Shaping a nanobody against an Adhaeribacter STAS/SEC14 domain protein

A tryptophan on one helix of the target sits beside a strand rich in greasy side chains, and a nanobody is modelled against this patch. The target is a STAS/SEC14 domain-containing protein from Adhaeribacter, possibly just one domain of it. Every structure and outcome here is a computed prediction about the interface, and none is measured.

Target sequence: MIPLELTCQNEFVRVETNFDYNYVKITWLQPPSSEIYKRESLAFTHFAIKNNLNNILIDVRERSSLKTIDQDWLVYELFPLFKNRSIRFAYLISIDDFNIMDTYKIHDYILTNPEYNKHVAGMIFLDEAEAQNWLLEIGLYL

Starting nanobody: QVQLVETGGGLVQPGGSLRLSCTASGFTFSSFLMTWYRQAPGKQRELVAVISSSGDRTNYTDSVRGRFTISRDNTKNMVYLQMNSLKPEDTAVYYCNVSSSSSWGQGTQVTVSS

This is the structural model for those sequences.
């Protein structure tokens, strides 16, 4: 696995980066309220965009499933900030978080949307090393 | 391109068993988690089971836990769903999928007669 440097941390998220690989990881440390989810997700998204960090790992193993209103916000407000950008994102989930699998139906919507599907790729993993290898295209095809 | 082919569906009586198979191609099968979904008429497709890339970890939706078993064979690029103690509410078209991919097969129909 590639080395990561701590960019920032608070009680809800930890952000770690490797600029040589255009790689950024956000780890949710506990379940957020909708307000905290929006605040931290916006800050992370602006940071990734500003620094051209196009290989994005989102670790949600300690985050609860998103409420429907937060899922809608993600799809219609947050994700469009990536328009016209080539990005790869991976969700790192716990096998015990079965409801998070249903949340990724939203990512299927994004990945089939003609505005995004030519330059956005997304995937779900249980193992960080497998997620990183897919994000960096090391020995994986999909 | 991802290709997924589901087989093994059929008509069974309540309490019966079926074993579904999914043949996968077009990707590095052993590197991804695999899932089974089902869709009953007029309902949203729902996640049924998930299995890790190595096959050592699994999970199930509550309505099938203890009755269904997901497994995989990474040498054959196959994933399976053993369905025991079938109930009328298990009637659906069953689909396998790779992670959260938008590529779907035709599915296989399971009908449990009441």
């Amino acid at each position: 696995m590639i080395p990561l440097e701590l960019t920032c941390q608070n009680e809800f998220v930890r952000v770690e980066t490797n600029f040589d690989y255009n790689y950024v990881k956000i780890t949710w440390l506990q379940p957020p309220s909708s307000e905290i989810y929006k605040r931290e997700s916006l800050a992370f998204t602006h940071f990734a965009i500003k620094n051209n960090l196009n290989n994005i790992l989102i670790d949600v193993r300690e985050r609860s499933s998103l409420k429907t209103i937060d899922q809608d916000w993600l799809v219609y407000e947050l994700f469009p900030l990536f328009k016209n950008r080539s990005i790869r994102f991976a969700y790192l989930i716990s096998i015990d978080d079965f409801n998070i699998m249903d949340t990724y139906k939203i990512h299927d919507y994004i990945l089939t949307n003609p505005e995004y599907n030519k330059h956005v790729a997304g995937m779900i993993f249980l193992d960080e090393a497998e997620a990183q290898n897919w994000l960096l295209e090391i020995g994986l095809y999909l | 391109q991802v290709q997924l082919v589901e087989t093994g569906g059929g008509l069974v009586q309540p309490g019966g068993s079926l074993r579904l198979s999914c043949t996968a191609s077009g990707f590095t099968f052993s590197s991804f988690l695999m899932t089974w979904y089902r869709q009953a008429p007029g309902k949203q497709r729902e996640l049924v089971a998930v299995i890790s890339s190595s096959g050592d970890r699994t999970n199930y939706t509550d309505s099938v836990r203890g009755r269904f078993t997901i497994s995989r064979d990474n040498t054959k690029n196959m994933v399976y769903l053993q369905m025991n103690s079938l109930k009328p509410e298990d009637t659906a078209v069953y689909y396998c999928n790779v992670s959260s991919s938008s590529s779907w097969g035709q599915g296989t129909q399971v009908t449990v007669s009441s």

Numbering runs sequentially along each chain rather than by an antibody scheme. Each trial alters the baseline, the best design so far, and changes are always to the binder.

1. Leu33, in CDR1, rests against the target's Ile124, Phe125 and Leu126. How would Leu33Pro change the interaction? It likely wouldn't, by prediction, and the baseline stays. Proline loses Ile124 but keeps the other two, which seems to be enough nonpolar contact.

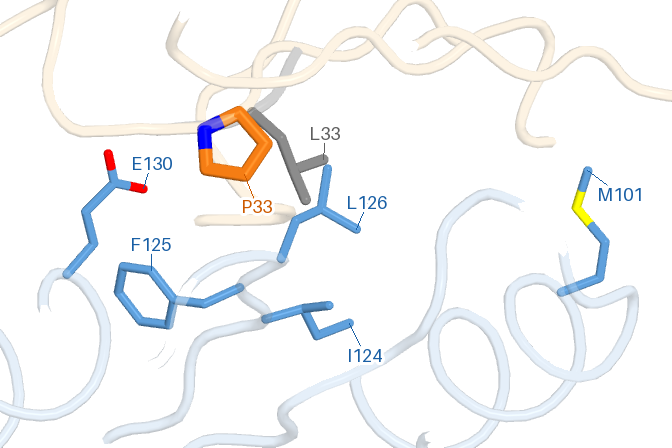
Leu33Pro beside the target's Ile124, Phe125 and Leu126, with the old side chain gray, the new one orange and target residues blue. Each close-up shows one of several predicted models, with close polar atoms joined by dashes; the text goes by what most predictions agree on, which may be fewer bonds.

2. Ser52, in CDR2, just grazes the target's Leu126. Does the Ser52Tyr variant outperform the baseline? No, it is predicted to underperform badly. The model cannot place the binder with confidence, so the new contacts are unknown, but there is probably no room for a ring.

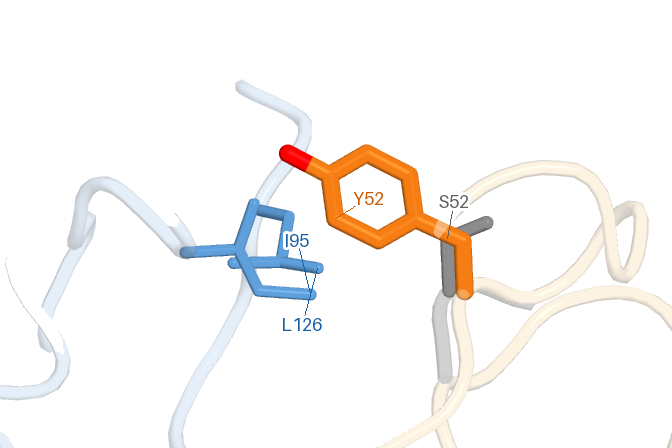
Ser52Tyr with the target's Ile95 and Leu126.

3. Arg57, also in CDR2, brushes the target's Ile95 and Leu126. Does Arg57Asn leave binding intact? No, it impairs predicted binding. Asparagine sits more firmly against Ile95 and leaves Leu126, so the loss may reflect arginine's missing length or charge.

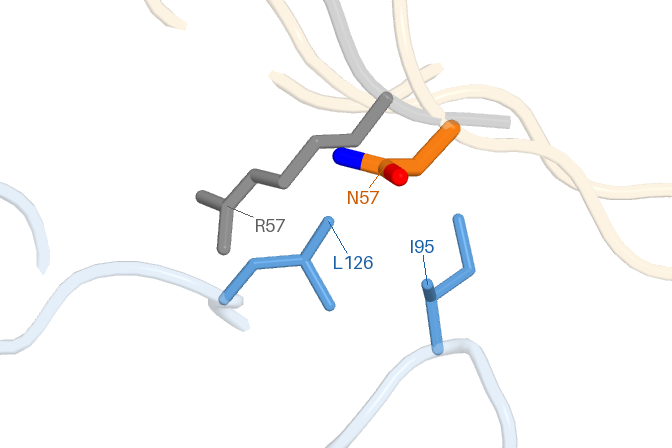
Arg57Asn with the target's Ile95 and Leu126.

4. Ser101, in CDR3, has no stable contact with the target. Does Ser101Thr do anything to binding at all? Not really, it is computed to be neutral and is set aside. Threonine only skims the target's Leu111, and small gains and losses elsewhere appear to cancel.

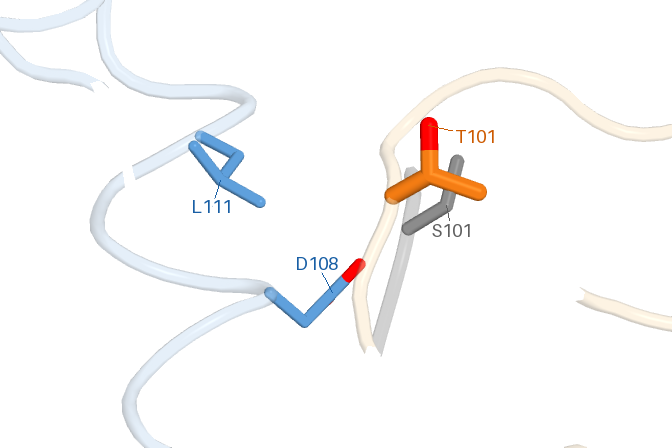
Ser101Thr with the target's Asp108 and Leu111.

5. In CDR1, Ser31 touches the target's Leu140, while Phe32 nestles among its Met123, Phe125, Trp134 and Leu142. Could you tell me whether Ser31Ala with Phe32Asp improves affinity? No, predicted affinity drops sharply, and no reliable placement emerges. Putting a charge in a greasy pocket is the likelier culprit, though the two changes are not separated.

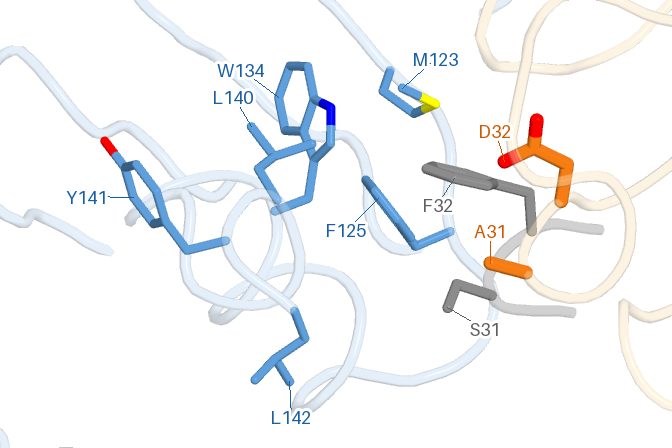
Ser31Ala and Phe32Asp with the target's Met123, Phe125, Trp134 and Leu140.

6. Back to Arg57, with its light touch on the target's Ile95 and Leu126: is Arg57Lys an improvement over the baseline? No, it is modelled as on par, so arginine stays. Lysine lies against Ile95 as asparagine does, but remains long and positive, which may be what matters.

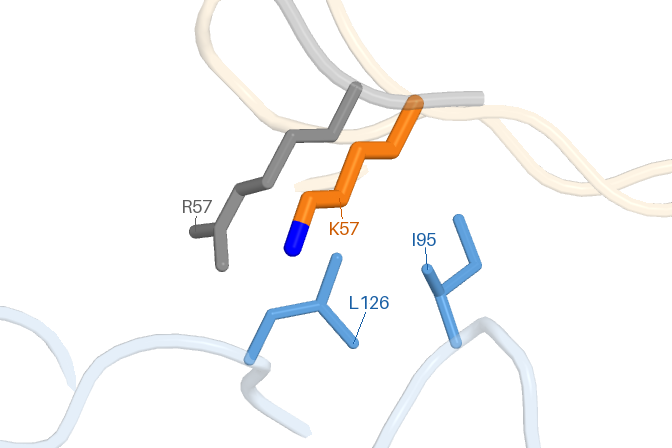
Arg57Lys with the target's Ile95 and Leu126.

7. Ser100, in CDR3, meets the target's Tyr104 and Ile124. How would Ser100Pro change the interaction? The prediction is that it likely wouldn't, and serine stays. Proline keeps both contacts, although the binder's Phe32 slips off the target's Met123. The hydroxyl appears dispensable.

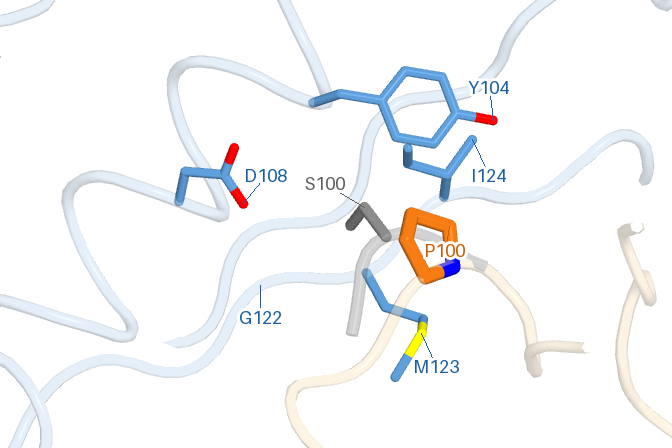
Ser100Pro with the target's Tyr104 and Ile124.

8. Arg57 still lies at the edge of the target's Ile95 and Leu126. Does the Arg57Phe variant outperform the baseline? No, it underperforms in the model. The ring leans on Ile95, and the binder's Phe32 loses the target's Met123. All three replacements reach Ile95, yet only lysine holds level, suggesting a preference for a flexible, positive side chain.

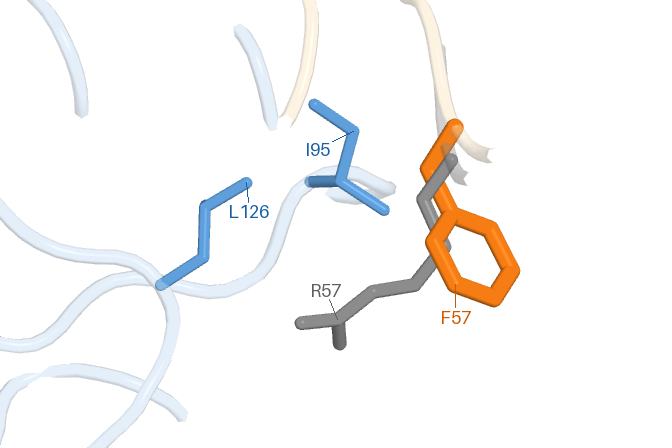
Arg57Phe with the target's Ile95 and Leu126.

9. Ser31 contacts the target's Leu140, and Val50, in CDR2, its Ile95 and Phe98. Does Ser31Lys with Val50Tyr leave binding intact? No, the pair impairs predicted binding. Lysine meets the target's Tyr141, while tyrosine hydrogen-bonds to the Ile95 backbone and trades Phe98 for Ile100. CDR1 loses its hold on the target's Leu142 and a backbone bond to Tyr141. Those losses may outweigh the gains, but neither change can be blamed alone.

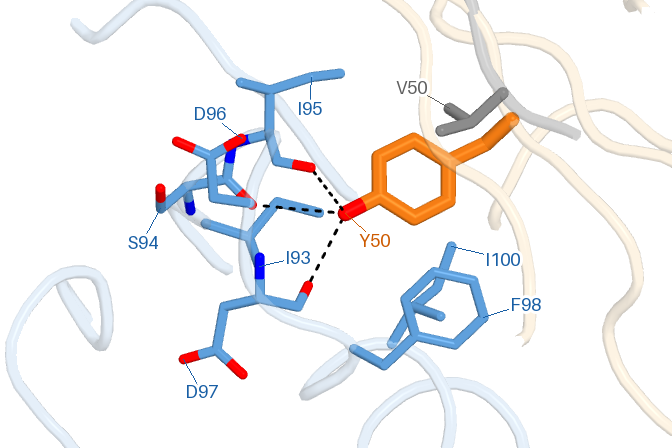
Val50Tyr with the target's Ile95, Phe98 and Ile100.

10. Phe32 fills the space among the target's Met123, Phe125, Trp134 and Leu142. Does Phe32Pro do anything to binding at all? Yes, it is predicted to weaken it. Proline makes no lasting contact, the binder shifts, and its Leu33 loses the target's Phe125. The aromatic ring probably anchors this loop.

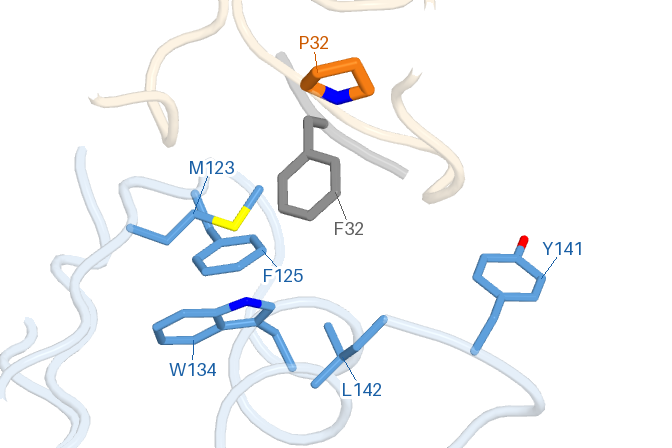
Phe32Pro with the target's Met123, Phe125, Trp134 and Leu142.

11. Thr28, in CDR1, hydrogen-bonds to the backbone of the target's Tyr141, and Ser100 touches its Tyr104 and Ile124. Can you say whether Thr28Leu with Ser100Gly improves affinity? Yes, predicted affinity improves, and the pair becomes the baseline. Leucine replaces the hydrogen bonds with nonpolar contact on Tyr141, while glycine's backbone bonds to the target's His107. The binder's Tyr37 and Val50 also reach the target's Tyr104 and Ile100, respectively. Glycine may let the loop settle closer, but the credit cannot be divided.

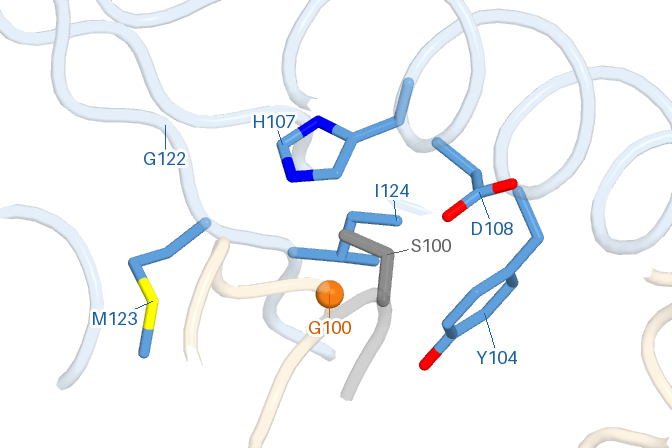
Ser100Gly with the target's Tyr104, His107 and Ile124.

12. Thr58, in CDR2, grazes the target's Ile95, and Gly100 has its backbone bond to the target's His107. Is Thr58Ile with Gly100Phe an improvement? No, it is a predicted step backward. Isoleucine still only grazes Ile95. Phenylalanine meets the target's Ile124, but the His107 bond goes, and the binder's Thr35 and Leu47 lose the target's Tyr104. The ring may wedge the surfaces apart, though it is not tested alone.

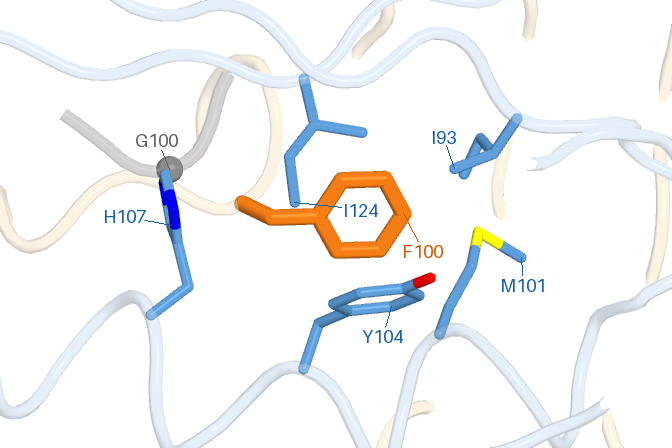
Gly100Phe with the target's Tyr104, His107 and Ile124.

13. Val98, in CDR3, touches the target's terminal Leu142. How would Val98Glu change the interaction? It is expected to make little difference, and valine stays. Glutamate lies against the target's Met123, while the binder's Val2, Phe27 and Phe32 move from Leu142 to the neighboring Tyr141 or Leu140. The target's tail seems able to rearrange at little cost.

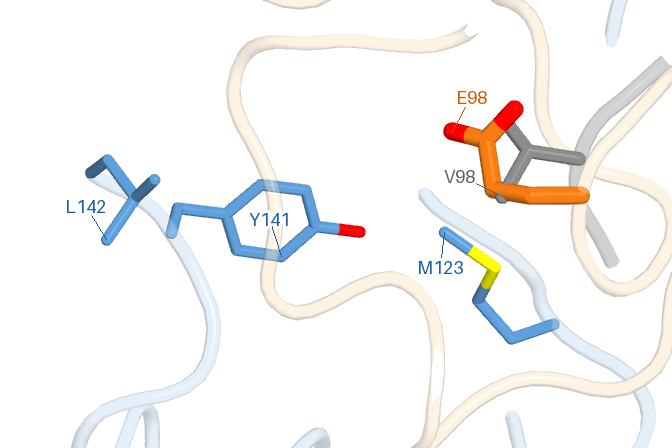
Val98Glu with the target's Met123, Tyr141 and Leu142.

14. Ser53, in CDR2, hydrogen-bonds to the target's Glu130. Does the Ser53Arg variant outperform the baseline? No, they are predicted to perform alike, so serine remains. Arginine forms a salt bridge with Glu130, and the binder's Arg45 forms another with the target's Asp108. However, Phe32 loses the target's Trp134, which may offset these gains.

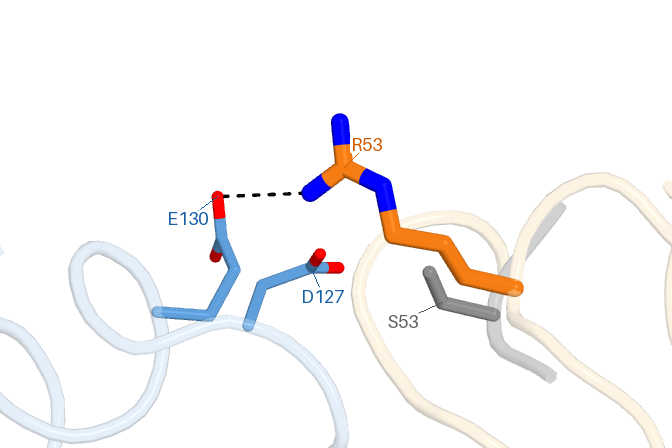
Ser53Arg with the target's Asp127 and Glu130.

15. Ser102, in CDR3, only just reaches the target's Leu111. Does Ser102Gly leave binding intact? Yes, and it improves predicted binding, so it joins the baseline. Glycine's own contact is just as faint, but the binder's Leu47 and Val50 now meet the target's Phe98, with Val50 leaving Ile100. Local contacts do not explain the gain; added loop freedom might.

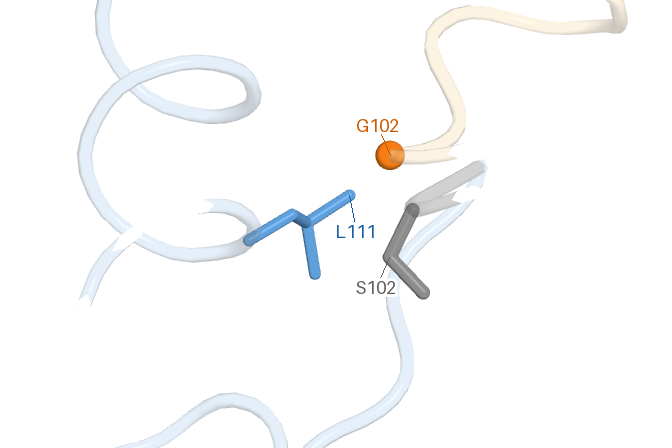
Ser102Gly with the target's Leu111.

16. Ser52 is still in faint contact with the target's Leu126. Does Ser52Thr do anything to binding at all? Yes, it weakens it in the model. Threonine presses on Leu126, but the binder's Ser53 and Ser99 lose hydrogen bonds to the target's Glu130 and Ile124 backbone, respectively. As with tyrosine, extra bulk seems to be the trouble, even a single methyl group.

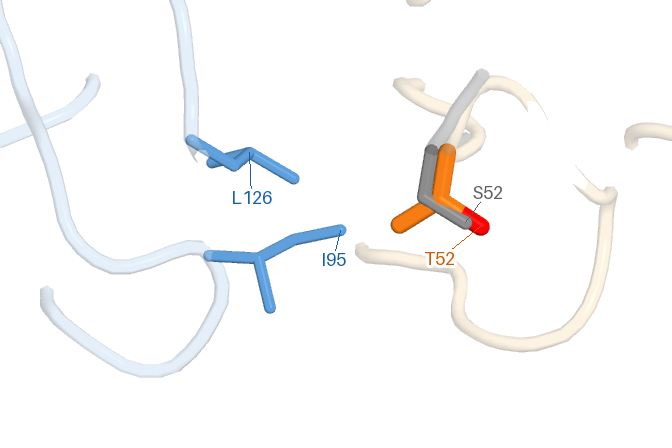
Ser52Thr with the target's Ile95 and Leu126.

17. Val50 sits against the target's Ile95 and Phe98. Would you tell me whether Val50Ile improves affinity? Yes, computed affinity improves, and the change is carried forward. The partners are the same, so the extra carbon probably fills this nonpolar space more snugly. The earlier tyrosine, which lost Phe98, may have been too large.

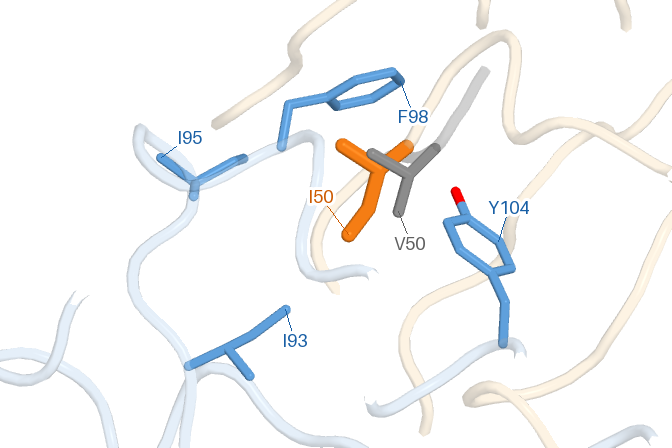
Val50Ile with the target's Ile95 and Phe98.

18. Ser53 holds its hydrogen bond to the target's Glu130. Is Ser53Val an improvement over the baseline? No, it is modelled as a step backward. Valine hardly reaches Glu130 and cannot bond to it, and the binder's Leu28 loses the target's Leu140. Since serine and arginine fare alike, this position appears to need a polar partner for the carboxylate.

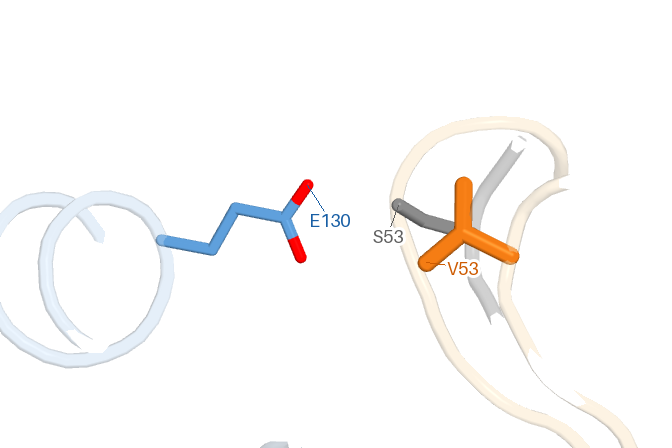
Ser53Val with the target's Glu130.

The best design carries Thr28Leu, Val50Ile, Ser100Gly and Ser102Gly. It is predicted to bind far better than the start, with a confidently modelled interface.

Final nanobody: QVQLVETGGGLVQPGGSLRLSCTASGFLFSSFLMTWYRQAPGKQRELVAIISSSGDRTNYTDSVRGRFTISRDNTKNMVYLQMNSLKPEDTAVYYCNVSGSGSWGQGTQVTVSS

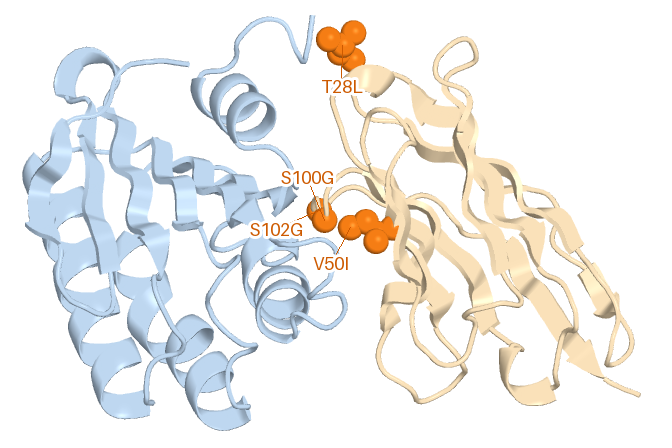
The whole final complex, with the target pale blue, the binder pale orange and side chains that differ from the start as orange spheres.

What does this target want from a binder? The predictions favor nonpolar cover on two patches. On one, the binder's aromatic Phe32 sits among the target's Met123, Phe125, Trp134 and Leu140, with Leu33 on the adjoining strand and Phe27 and Leu28 on the target's tail. On the other, a medium-sized aliphatic residue at binder position 50, best as isoleucine, covers the target's Ile95 and Phe98.

Hydrogen bonds accompany these patches: the binder's Ser99 and Asn59 hold the target's backbone at Ile124 and Ile95, and CDR3 reaches its His107. The models prefer a hydrogen-bond donor at binder position 53 for the target's Glu130, a long positive side chain at 57, serine at 52 and glycine at 102. Glycine at 100 and leucine at 28 are supported only as a pair.

The predictions argue against removing the ring at 32, enlarging 52, or making 53 nonpolar. Less certainly, since those changes came in pairs, they also argue against aromatic rings at 50 and 100.